Target: DUF2218 domain-containing protein from Gammaproteobacteria, MKTLKAHVSTPHGERYIARLCRHFSHKIPATWEGTRGEIHFDMGTCKLEANETALLLRAEAENGENVQTVADVTGSHLERFAAGGREGEKLTVAWAP
Starting nanobody, numbered sequentially from its first residue: QVQLVESGGGSVQAGGSLRLSCAASGYTLDIFAMGWFRQAPGKEREGVAALRTYGGSTYYADSVKGRFTVSLDNAKNTVYLQMNSLKPEDTALYYCAASDRYTSRYLDPSAYDYWGQGTQVTVSA

Here is the predicted structure of the unmutated complex.
């Protein structure tokens, strides 16, 4: 099991969780409730949690290539949605073990 | 919402080489896999080579391993197929395809919803 984590400073984490999970749920299993969400890709899982100041992301997979793929897909979508949404935020998602 | 345009097909003698290109445009954020498929007359479409657009892993049909190379230029959203040591059996209409399904079935045509028009490759003896 390999893990990558990201801490994204934003007051809009709950809204981003809903938007990300709704987007992916059209294609793959994704669920969310309140301040938590999960996205289940074939090659791994991304878990999401928000508090008042941050959105916390946790990518998990069996190997380093797959965990990096989960992180890259999720991070790219978050950055795109934040910039193009009504929040208009420029986020940079940085991942670390 | 994704358009795919292939180029590079043609006629070549056995043992020769060709390089196919496929440019993707439109909404590409959700494109997870791109690949090359081929169909010879009277046969079903089959996967040839594919890659994961996030992370770059590549997948090949047994019949082309060691001869064909698939690659991606992310800056141009363009996937290539370098075909070396071509055989008459490689003669087919070659299609570029893209998938936004986030699945691991990279050489399965049923996993792909976006298709190019195809480019003919003809290999003579």
């Amino acid at each position: 099991m390999k893990t990558l984590k990201a801490h994204v400073s934003t007051p809009h984490g709950e809204r981003y969780i809903a938007r990300l999970c709704r987007h992916f749920s059209h294609k793959i299993p994704a669920t969310w409730e309140g301040t938590r969400g999960e996205i289940h890709f074939d090659m791994g899982t991304c878990k999401l949690e928000a508090n008042e100041t941050a959105l916390l992301l946790r990518a998990e997979a069996e190997n380093g290539e797959n965990v990096q793929t989960v992180a890259d897909v999720t991070g790219s979508h978050l950055e795109r949605f934040a910039a193009g949404g009504r929040e208009g935020e420029k986020l940079t998602v940085a991942w670390a073990p | 919402q994704v358009q795919l345009v292939e180029s590079g097909g043609g006629s070549v003698q056995a043992g020769g080489s060709l390089r196919l290109s496929c440019a993707a445009s439109g909404y590409t954020l959700d494109i997870f896999a791109m690949g090359w498929f081929r169909q010879a007359p009277g046969k079903e479409r089959e996967g040839v080579a594919a890659l994961r657009t996030y992370g770059g892993s590549t997948y090949y049909a047994d019949s082309v391993k060691g001869r064909f190379t698939v690659s991606l230029d992310n800056a141009k959203n363009t996937v290539y197929l370098q075909m070396n040591s071509l055989k008459p059996e490689d003669t087919a209409l070659y299609y570029c395809a893209a998938s936004d399904r986030y699945t691991s079935r990279y050489l399965d045509p049923s996993a792909y919803d976006y298709w190019g028009q195809g480019t003919q490759v003809t290999v003579s003896a």

Every structure and every verdict on binding below was computed by a model that scores predicted interfaces; nothing was measured.

## Variant 1: D to T at position 30, T to L at position 103

This variant paired a CDR1 mutation, D to T at position 30, with a CDR3 mutation, T to L at position 103. It was predicted to strongly destabilize the complex. In the baseline, the binder's D30 hydrogen-bonded to the target's helix residues H23 and H77, while T103 only grazed D42. The model could no longer place the variant dependably. Threonine has no negative charge to offer this basic patch, which may be part of the reason, but the two mutations were not separated. The baseline stayed as it was.

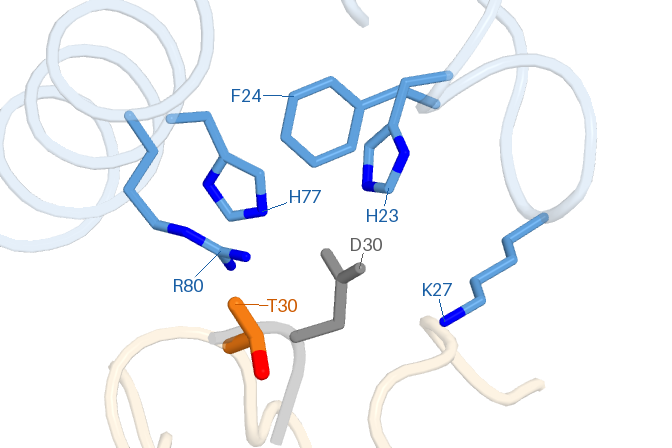
Close-up of D to T at position 30, with the old side chain in gray, the new one in orange and the target's H23, F24, K27, H77 and R80 in blue. The close-ups each come from a single predicted structure, whose polar contacts are dashed; the text follows the consensus of the predictions, so the two can differ.

## Variant 2: Y to Q at position 54

Here a single CDR2 mutation, Y to Q at position 54, was made. The variant was less likely to bind, by the model. Y54 had rested against D72 and V73 on a target helix, and with glutamine there the model gave no pose it could trust. The loss of an aromatic ring that covered V73 may explain the drop. The baseline kept its tyrosine.

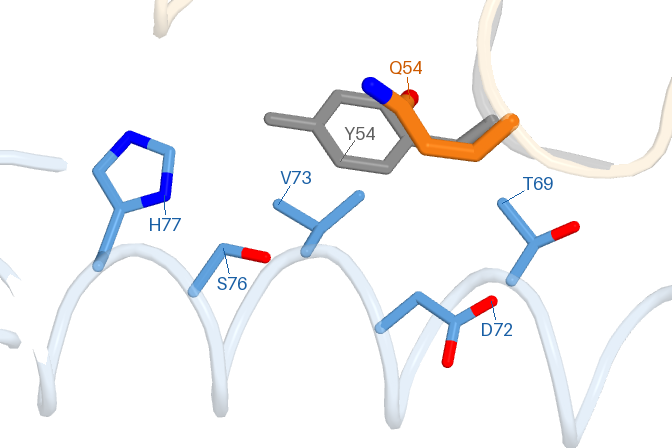
Close-up of Y to Q at position 54, laid onto the earlier design's pose, near the target's T69, D72, V73, S76 and H77.

## Variant 3: M to L at position 34, Y to Q at position 54

The same glutamine was tried again, now joined by M to L at position 34 in CDR1. The modelled interface improved, and both mutations entered the baseline. Q54 now lay against the target's D72, V73 and S76. Nearby, the binder's R52 gained a salt bridge with D72 and Y59 a hydrogen bond to E65, while D30 lost its bond to H77, F32 its contact with M43, and R52 its bond to N66. Position 34 had no steady target contact before or after, yet glutamine without this leucine had done worse. Its effect was therefore probably indirect, through the binder's own packing.

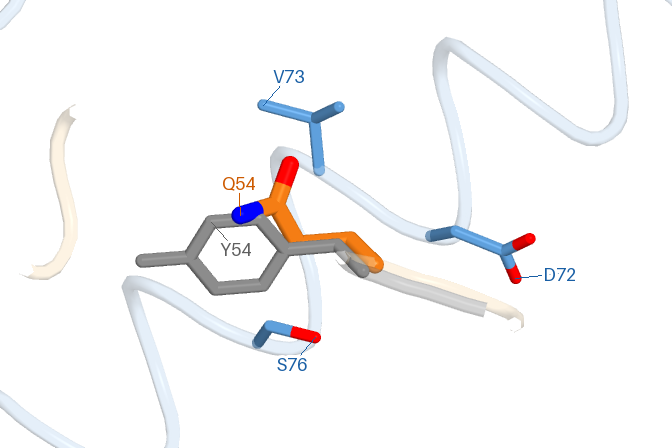
Close-up of Y to Q at position 54, with the old binder laid onto the new pose, near the target's D72, V73 and S76.

## Variant 4: F to I at position 32, Q to Y at position 54

This variant combined F to I at position 32 in CDR1 with a return from Q to Y at position 54 in CDR2. The modelled interaction became much weaker. F32 had packed on the target's T69 and V73, and Q54 on D72, V73 and S76; neither replacement came with a reliable pose. Isoleucine is greasy but lacks the flat ring of phenylalanine, which may have mattered, though the blame cannot be divided between the two positions. Neither mutation was kept.

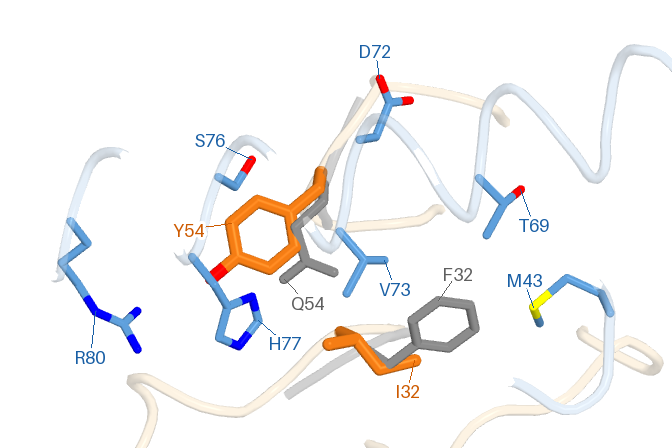
Close-up of Q to Y at position 54 and F to I at position 32, laid onto the earlier design's pose, near the target's M43, T69, D72, V73, S76, H77 and R80.

## Variant 5: D to R at position 30, Y to D at position 106

Charge was changed at two places: D to R at position 30 in CDR1, and Y to D at position 106 in CDR3. The combination was predicted to be very harmful. D30 had hydrogen-bonded to the target's H23 and lain against K27, and Y106 had only brushed E65 and T69. Both new charges matched that of a close target residue, arginine near K27 and aspartate near E65, so repulsion is a likely cause. No trustworthy pose emerged to confirm it, and the baseline was unchanged.

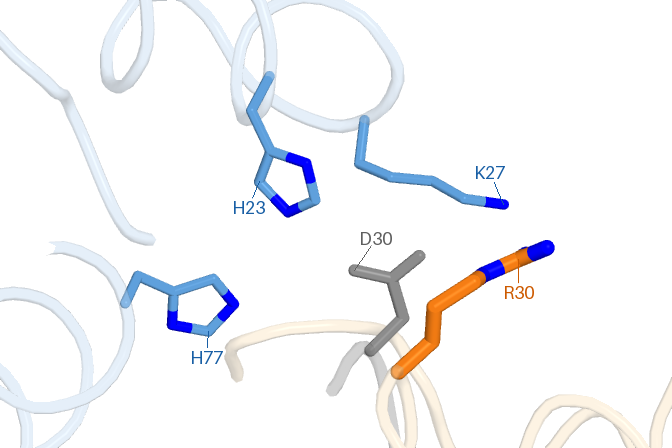
Close-up of D to R at position 30, near the target's H23, K27 and H77.

## Variant 6: L to V at position 29, D to P at position 30

Two neighbors in CDR1 were replaced, L to V at position 29 and D to P at position 30. By the model, this variant was far less likely to bind. L29 had packed on the target's H77, R80 and F81, beside D30 with its contacts to H23 and K27. Proline brings no charge and stiffens the backbone, so it is the more suspect of the two, but this test could not prove that. With no confident placement to inspect, the baseline stood.

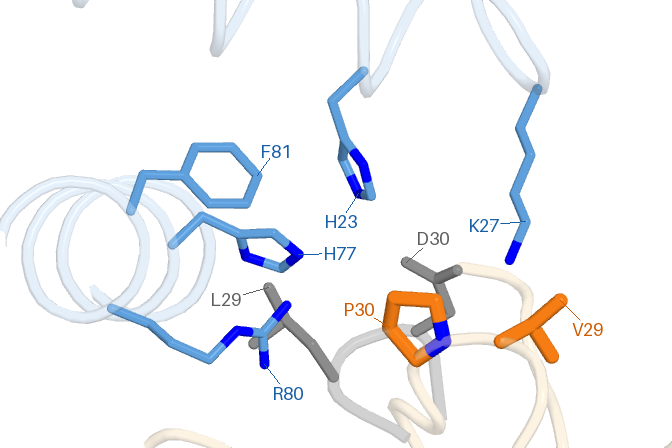
Close-up of L to V at position 29 and D to P at position 30, laid onto the earlier design's pose, near the target's H23, K27, H77, R80 and F81.

## Variant 7: G to S at position 55, S to F at position 104

The mutations were G to S at position 55 in CDR2 and S to F at position 104 in CDR3. Together they were predicted to destabilize the complex severely. Both original residues made only light contact, G55 with the target's D72 and S104 with M43 and N66. Phenylalanine is much larger than serine and may not have fitted there, although the model offered no settled pose and the serine at 55 could have contributed. Neither was carried forward.

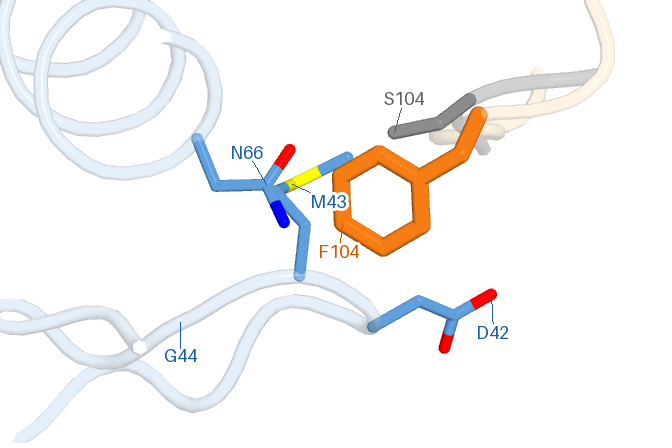
Close-up of S to F at position 104, laid onto the earlier design's pose, near the target's D42, M43, G44 and N66.

## Variant 8: D to P at position 30, D to T at position 100

Two aspartates were replaced, D to P at position 30 in CDR1 and D to T at position 100 in CDR3. The modelled interface deteriorated sharply. Both had sat near the target's K27: D30 lay against it, and D100 made a salt bridge with it as well as a backbone hydrogen bond. Removing two negative charges from around one lysine plausibly cost the complex much of its attraction. The pose was unreliable, and the baseline kept both aspartates.

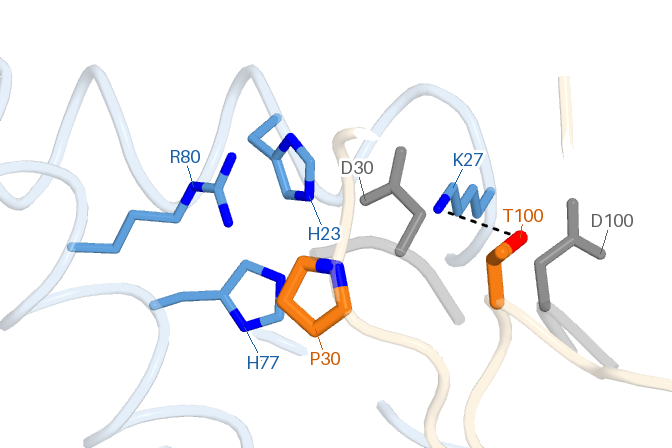
Close-up of D to P at position 30 and D to T at position 100, near the target's H23, K27, H77 and R80.

## Variant 9: R to K at position 52, D to Y at position 100

This variant carried R to K at position 52 in CDR2 and D to Y at position 100 in CDR3. The modelled interaction got weaker, though less drastically than in the previous variant. K52 kept the hydrogen bond to the target's T69 but lost the salt bridge with D72, and Y100 merely skimmed K27, where D100 had made a salt bridge. Q54 also lost its contacts with D72 and V73, and L29 its packing on R80. New contacts, including a salt bridge from D30 to R80, apparently did not make up for the lost ones. The baseline remained.

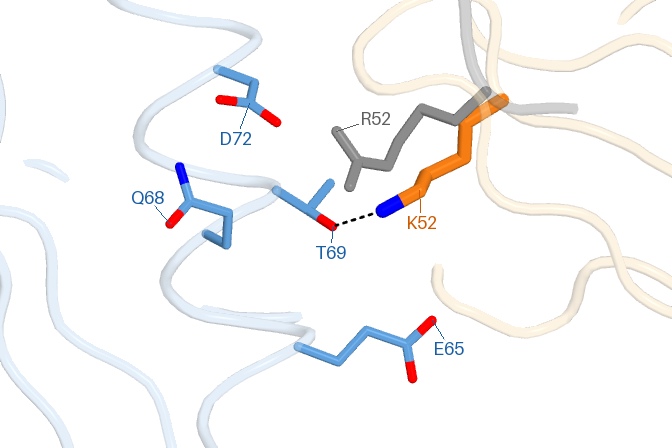
Close-up of R to K at position 52, near the target's E65, Q68, T69 and D72.

## Variant 10: D to Y at position 30, S to F at position 104

Two aromatic residues were introduced, D to Y at position 30 in CDR1 and S to F at position 104 in CDR3. The pair was predicted to be very harmful. Tyrosine replaced the acid that had bonded to the target's H23 and lain against K27, and phenylalanine replaced a small serine near M43 and N66. Lost charge at one site and excess bulk at the other are both reasonable suspects, and no firm pose chose between them. The baseline did not change.

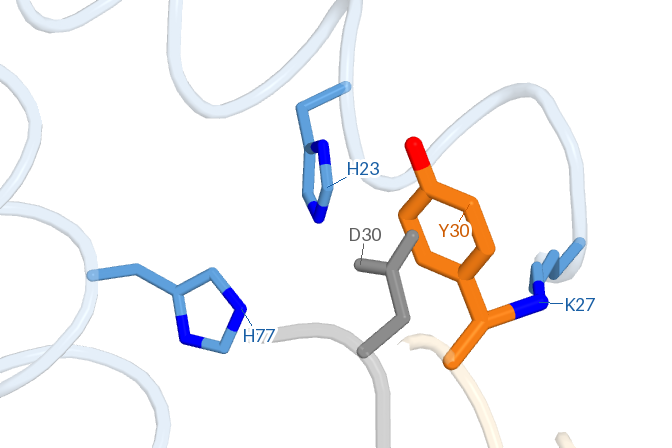
Close-up of D to Y at position 30, near the target's H23, K27 and H77.

## Variant 11: L to I at position 29, D to Y at position 30

The CDR1 pair was changed again, with L to I at position 29 and D to Y at position 30. The model made this variant far less likely to bind. Isoleucine is close to leucine in size and greasiness, so the missing acid near the target's H23 and K27 seems the likelier problem. The interface was again not confidently placed, and the baseline held.

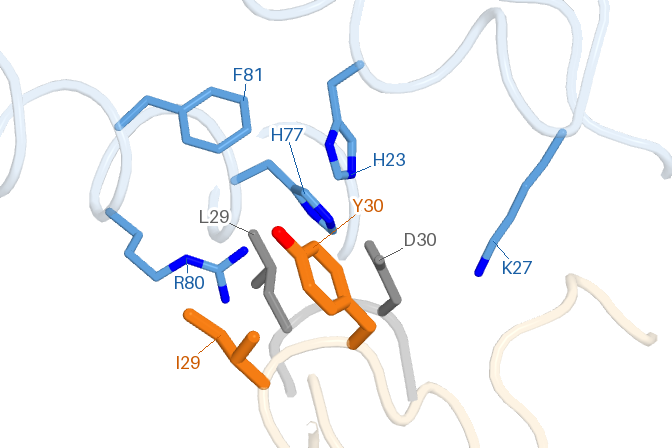
Close-up of D to Y at position 30 and L to I at position 29, laid onto the earlier design's pose, near the target's H23, K27, H77, R80 and F81.

## Variant 12: L to Q at position 29

Only L to Q at position 29, in CDR1, was tested here. It was predicted to be harmless, with no real gain or loss, and was not adopted. Q29 gave up leucine's packing on the target's H77 and F81 but stayed against R80 and hydrogen-bonded to it. The exchange of greasy contact for a polar one seems to have balanced out, even though D30 lost its bond to H23.

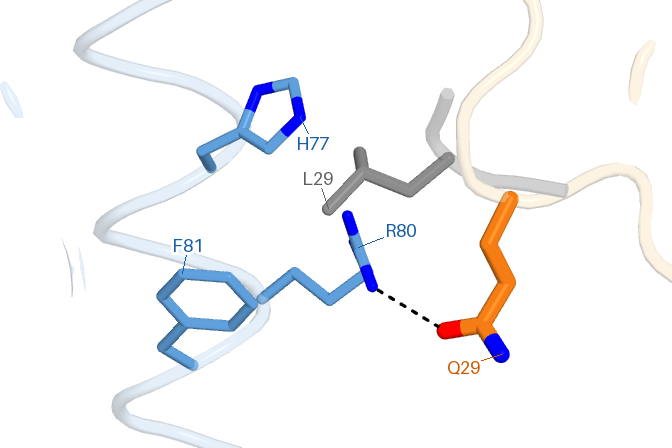
Close-up of L to Q at position 29, near the target's H77, R80 and F81.

## Variant 13: F to Q at position 32, Q to Y at position 54

This variant joined F to Q at position 32 in CDR1 with Q to Y at position 54 in CDR2. It was predicted to destabilize the complex greatly. F32 had packed on the target's T69 and V73, and a polar glutamine is a poor stand-in for a greasy ring. As tyrosine at 54 came along again, the share of each mutation is unknown. The model found no dependable pose, and the baseline kept F32 and Q54.

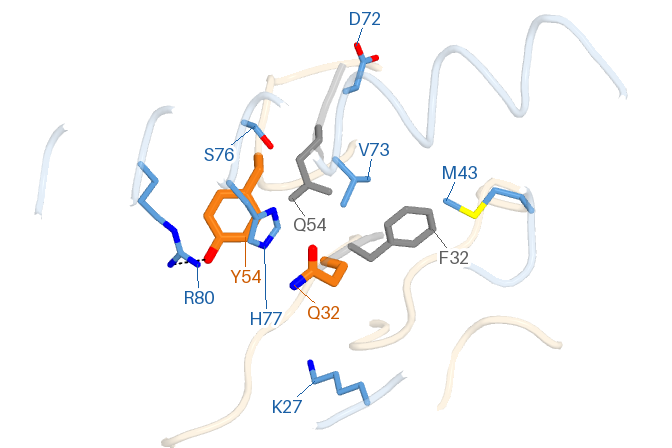
Close-up of Q to Y at position 54 and F to Q at position 32, near the target's K27, M43, D72, V73, S76, H77 and R80.

## Variant 14: Q to M at position 54

Q to M at position 54 was tested alone. The modelled interface deteriorated. M54 still packed on the target's V73 and S76 and reached H77, but it no longer touched D72. Methionine is greasy where glutamine is polar, which may suit a spot beside an acid less well. Q54 stayed in the baseline.

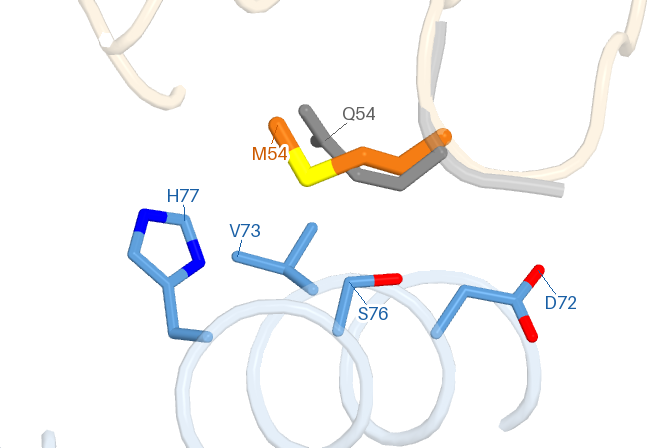
Close-up of Q to M at position 54, near the target's D72, V73, S76 and H77.

## Variant 15: T to F at position 103, S to T at position 104

Two neighbors in CDR3 changed, T to F at position 103 and S to T at position 104. The variant was more likely to bind, by the model, and both mutations joined the baseline. T104 now packed on the target's M43, which S104 had only grazed, perhaps because of threonine's extra methyl group. F103 made little contact with M43, so its contribution is unclear. The gain came even though D100 lost its salt bridge with K27.

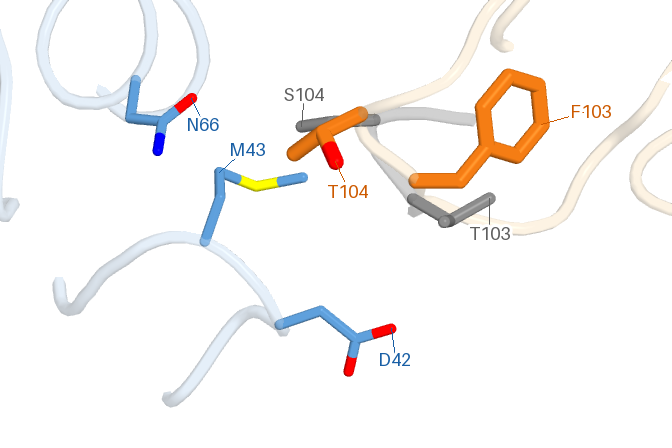
Close-up of S to T at position 104 and T to F at position 103, near the target's D42, M43 and N66.

## Variant 16: T to V at position 53

A lone CDR2 mutation, T to V at position 53, came next. It was predicted to stabilize the complex and became part of the baseline. Neither the threonine nor the valine made steady contact with the target, so the contacts do not explain the gain.

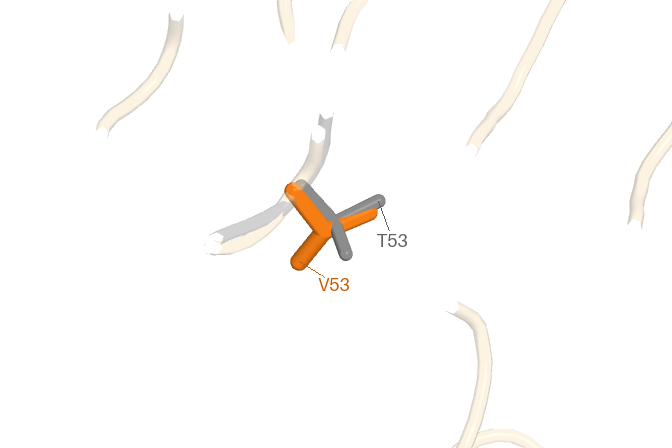
Close-up of T to V at position 53, with no target residue close enough to be drawn.

## Variant 17: L to V at position 29, Y to F at position 106

The mutations were L to V at position 29 in CDR1 and Y to F at position 106 in CDR3. The modelled interaction was about as strong as before, so the baseline was left alone. L29 had made a backbone hydrogen bond to the target's R80, while V29 packed on that residue instead. Y106 had only brushed E65 and T69, and F106 made no steady contact, so little seems to have been at stake there.

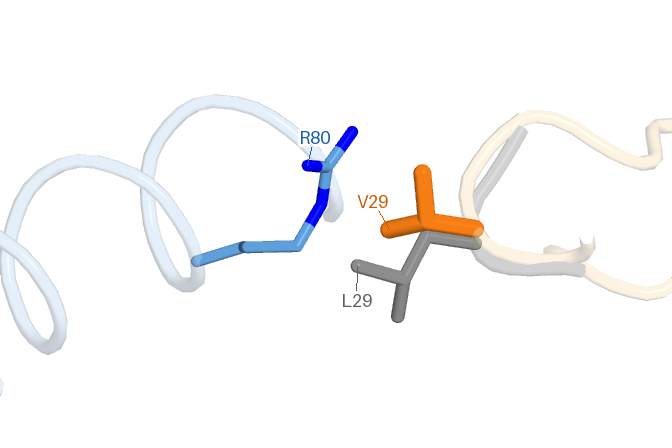
Close-up of L to V at position 29, near the target's R80.

## The final design

The best design overall was the baseline after the valine at position 53 was added. It carried L34, V53, Q54, F103 and T104, and its modelled interface was far better than the starting one.

Final nanobody: QVQLVESGGGSVQAGGSLRLSCAASGYTLDIFALGWFRQAPGKEREGVAALRVQGGSTYYADSVKGRFTVSLDNAKNTVYLQMNSLKPEDTALYYCAASDRYFTRYLDPSAYDYWGQGTQVTVSA

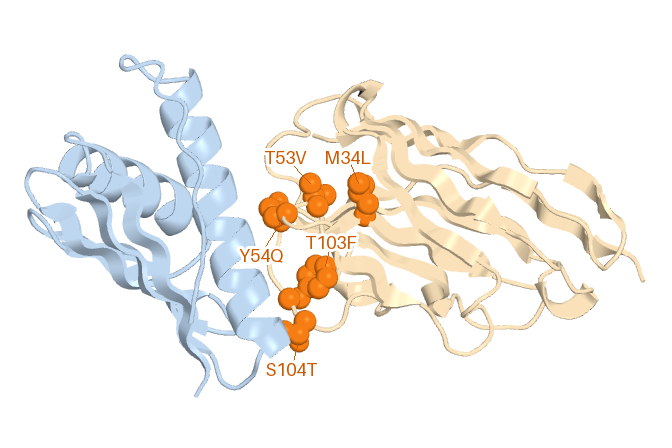
The whole final complex, with the target in pale blue, the binder in pale orange and the side chains that differ from the start as orange spheres.

## What this target wants from a binder

The predictions favor an acid at position 30, near the target's basic H23, K27, H77 and R80. Threonine, arginine, proline and tyrosine all coincided with large predicted losses, though never as the only mutation. Position 29 is more tolerant: glutamine alone was neutral, and so was valine alongside a change at 106.

The helix bearing T69, D72, V73 and S76 is best met by an aromatic ring at 32, arginine at 52 and glutamine at 54. The evidence for 32 and 52 comes only from paired mutations. Glutamine at 54 was predicted to help only together with leucine at 34, and methionine was worse in its place.

In CDR3, Y102 spans F24, K27, I28, F41 and V73 in the final model and was never varied, so it is best left alone. Keeping D100 near K27 is prudent, although its salt bridge proved dispensable in the model. Near M43, position 104 appears to suit a small side chain such as threonine, while both variants with phenylalanine there fared very badly in company with other changes. Finally, positions 34 and 53 show that residues without target contact can still matter to the prediction.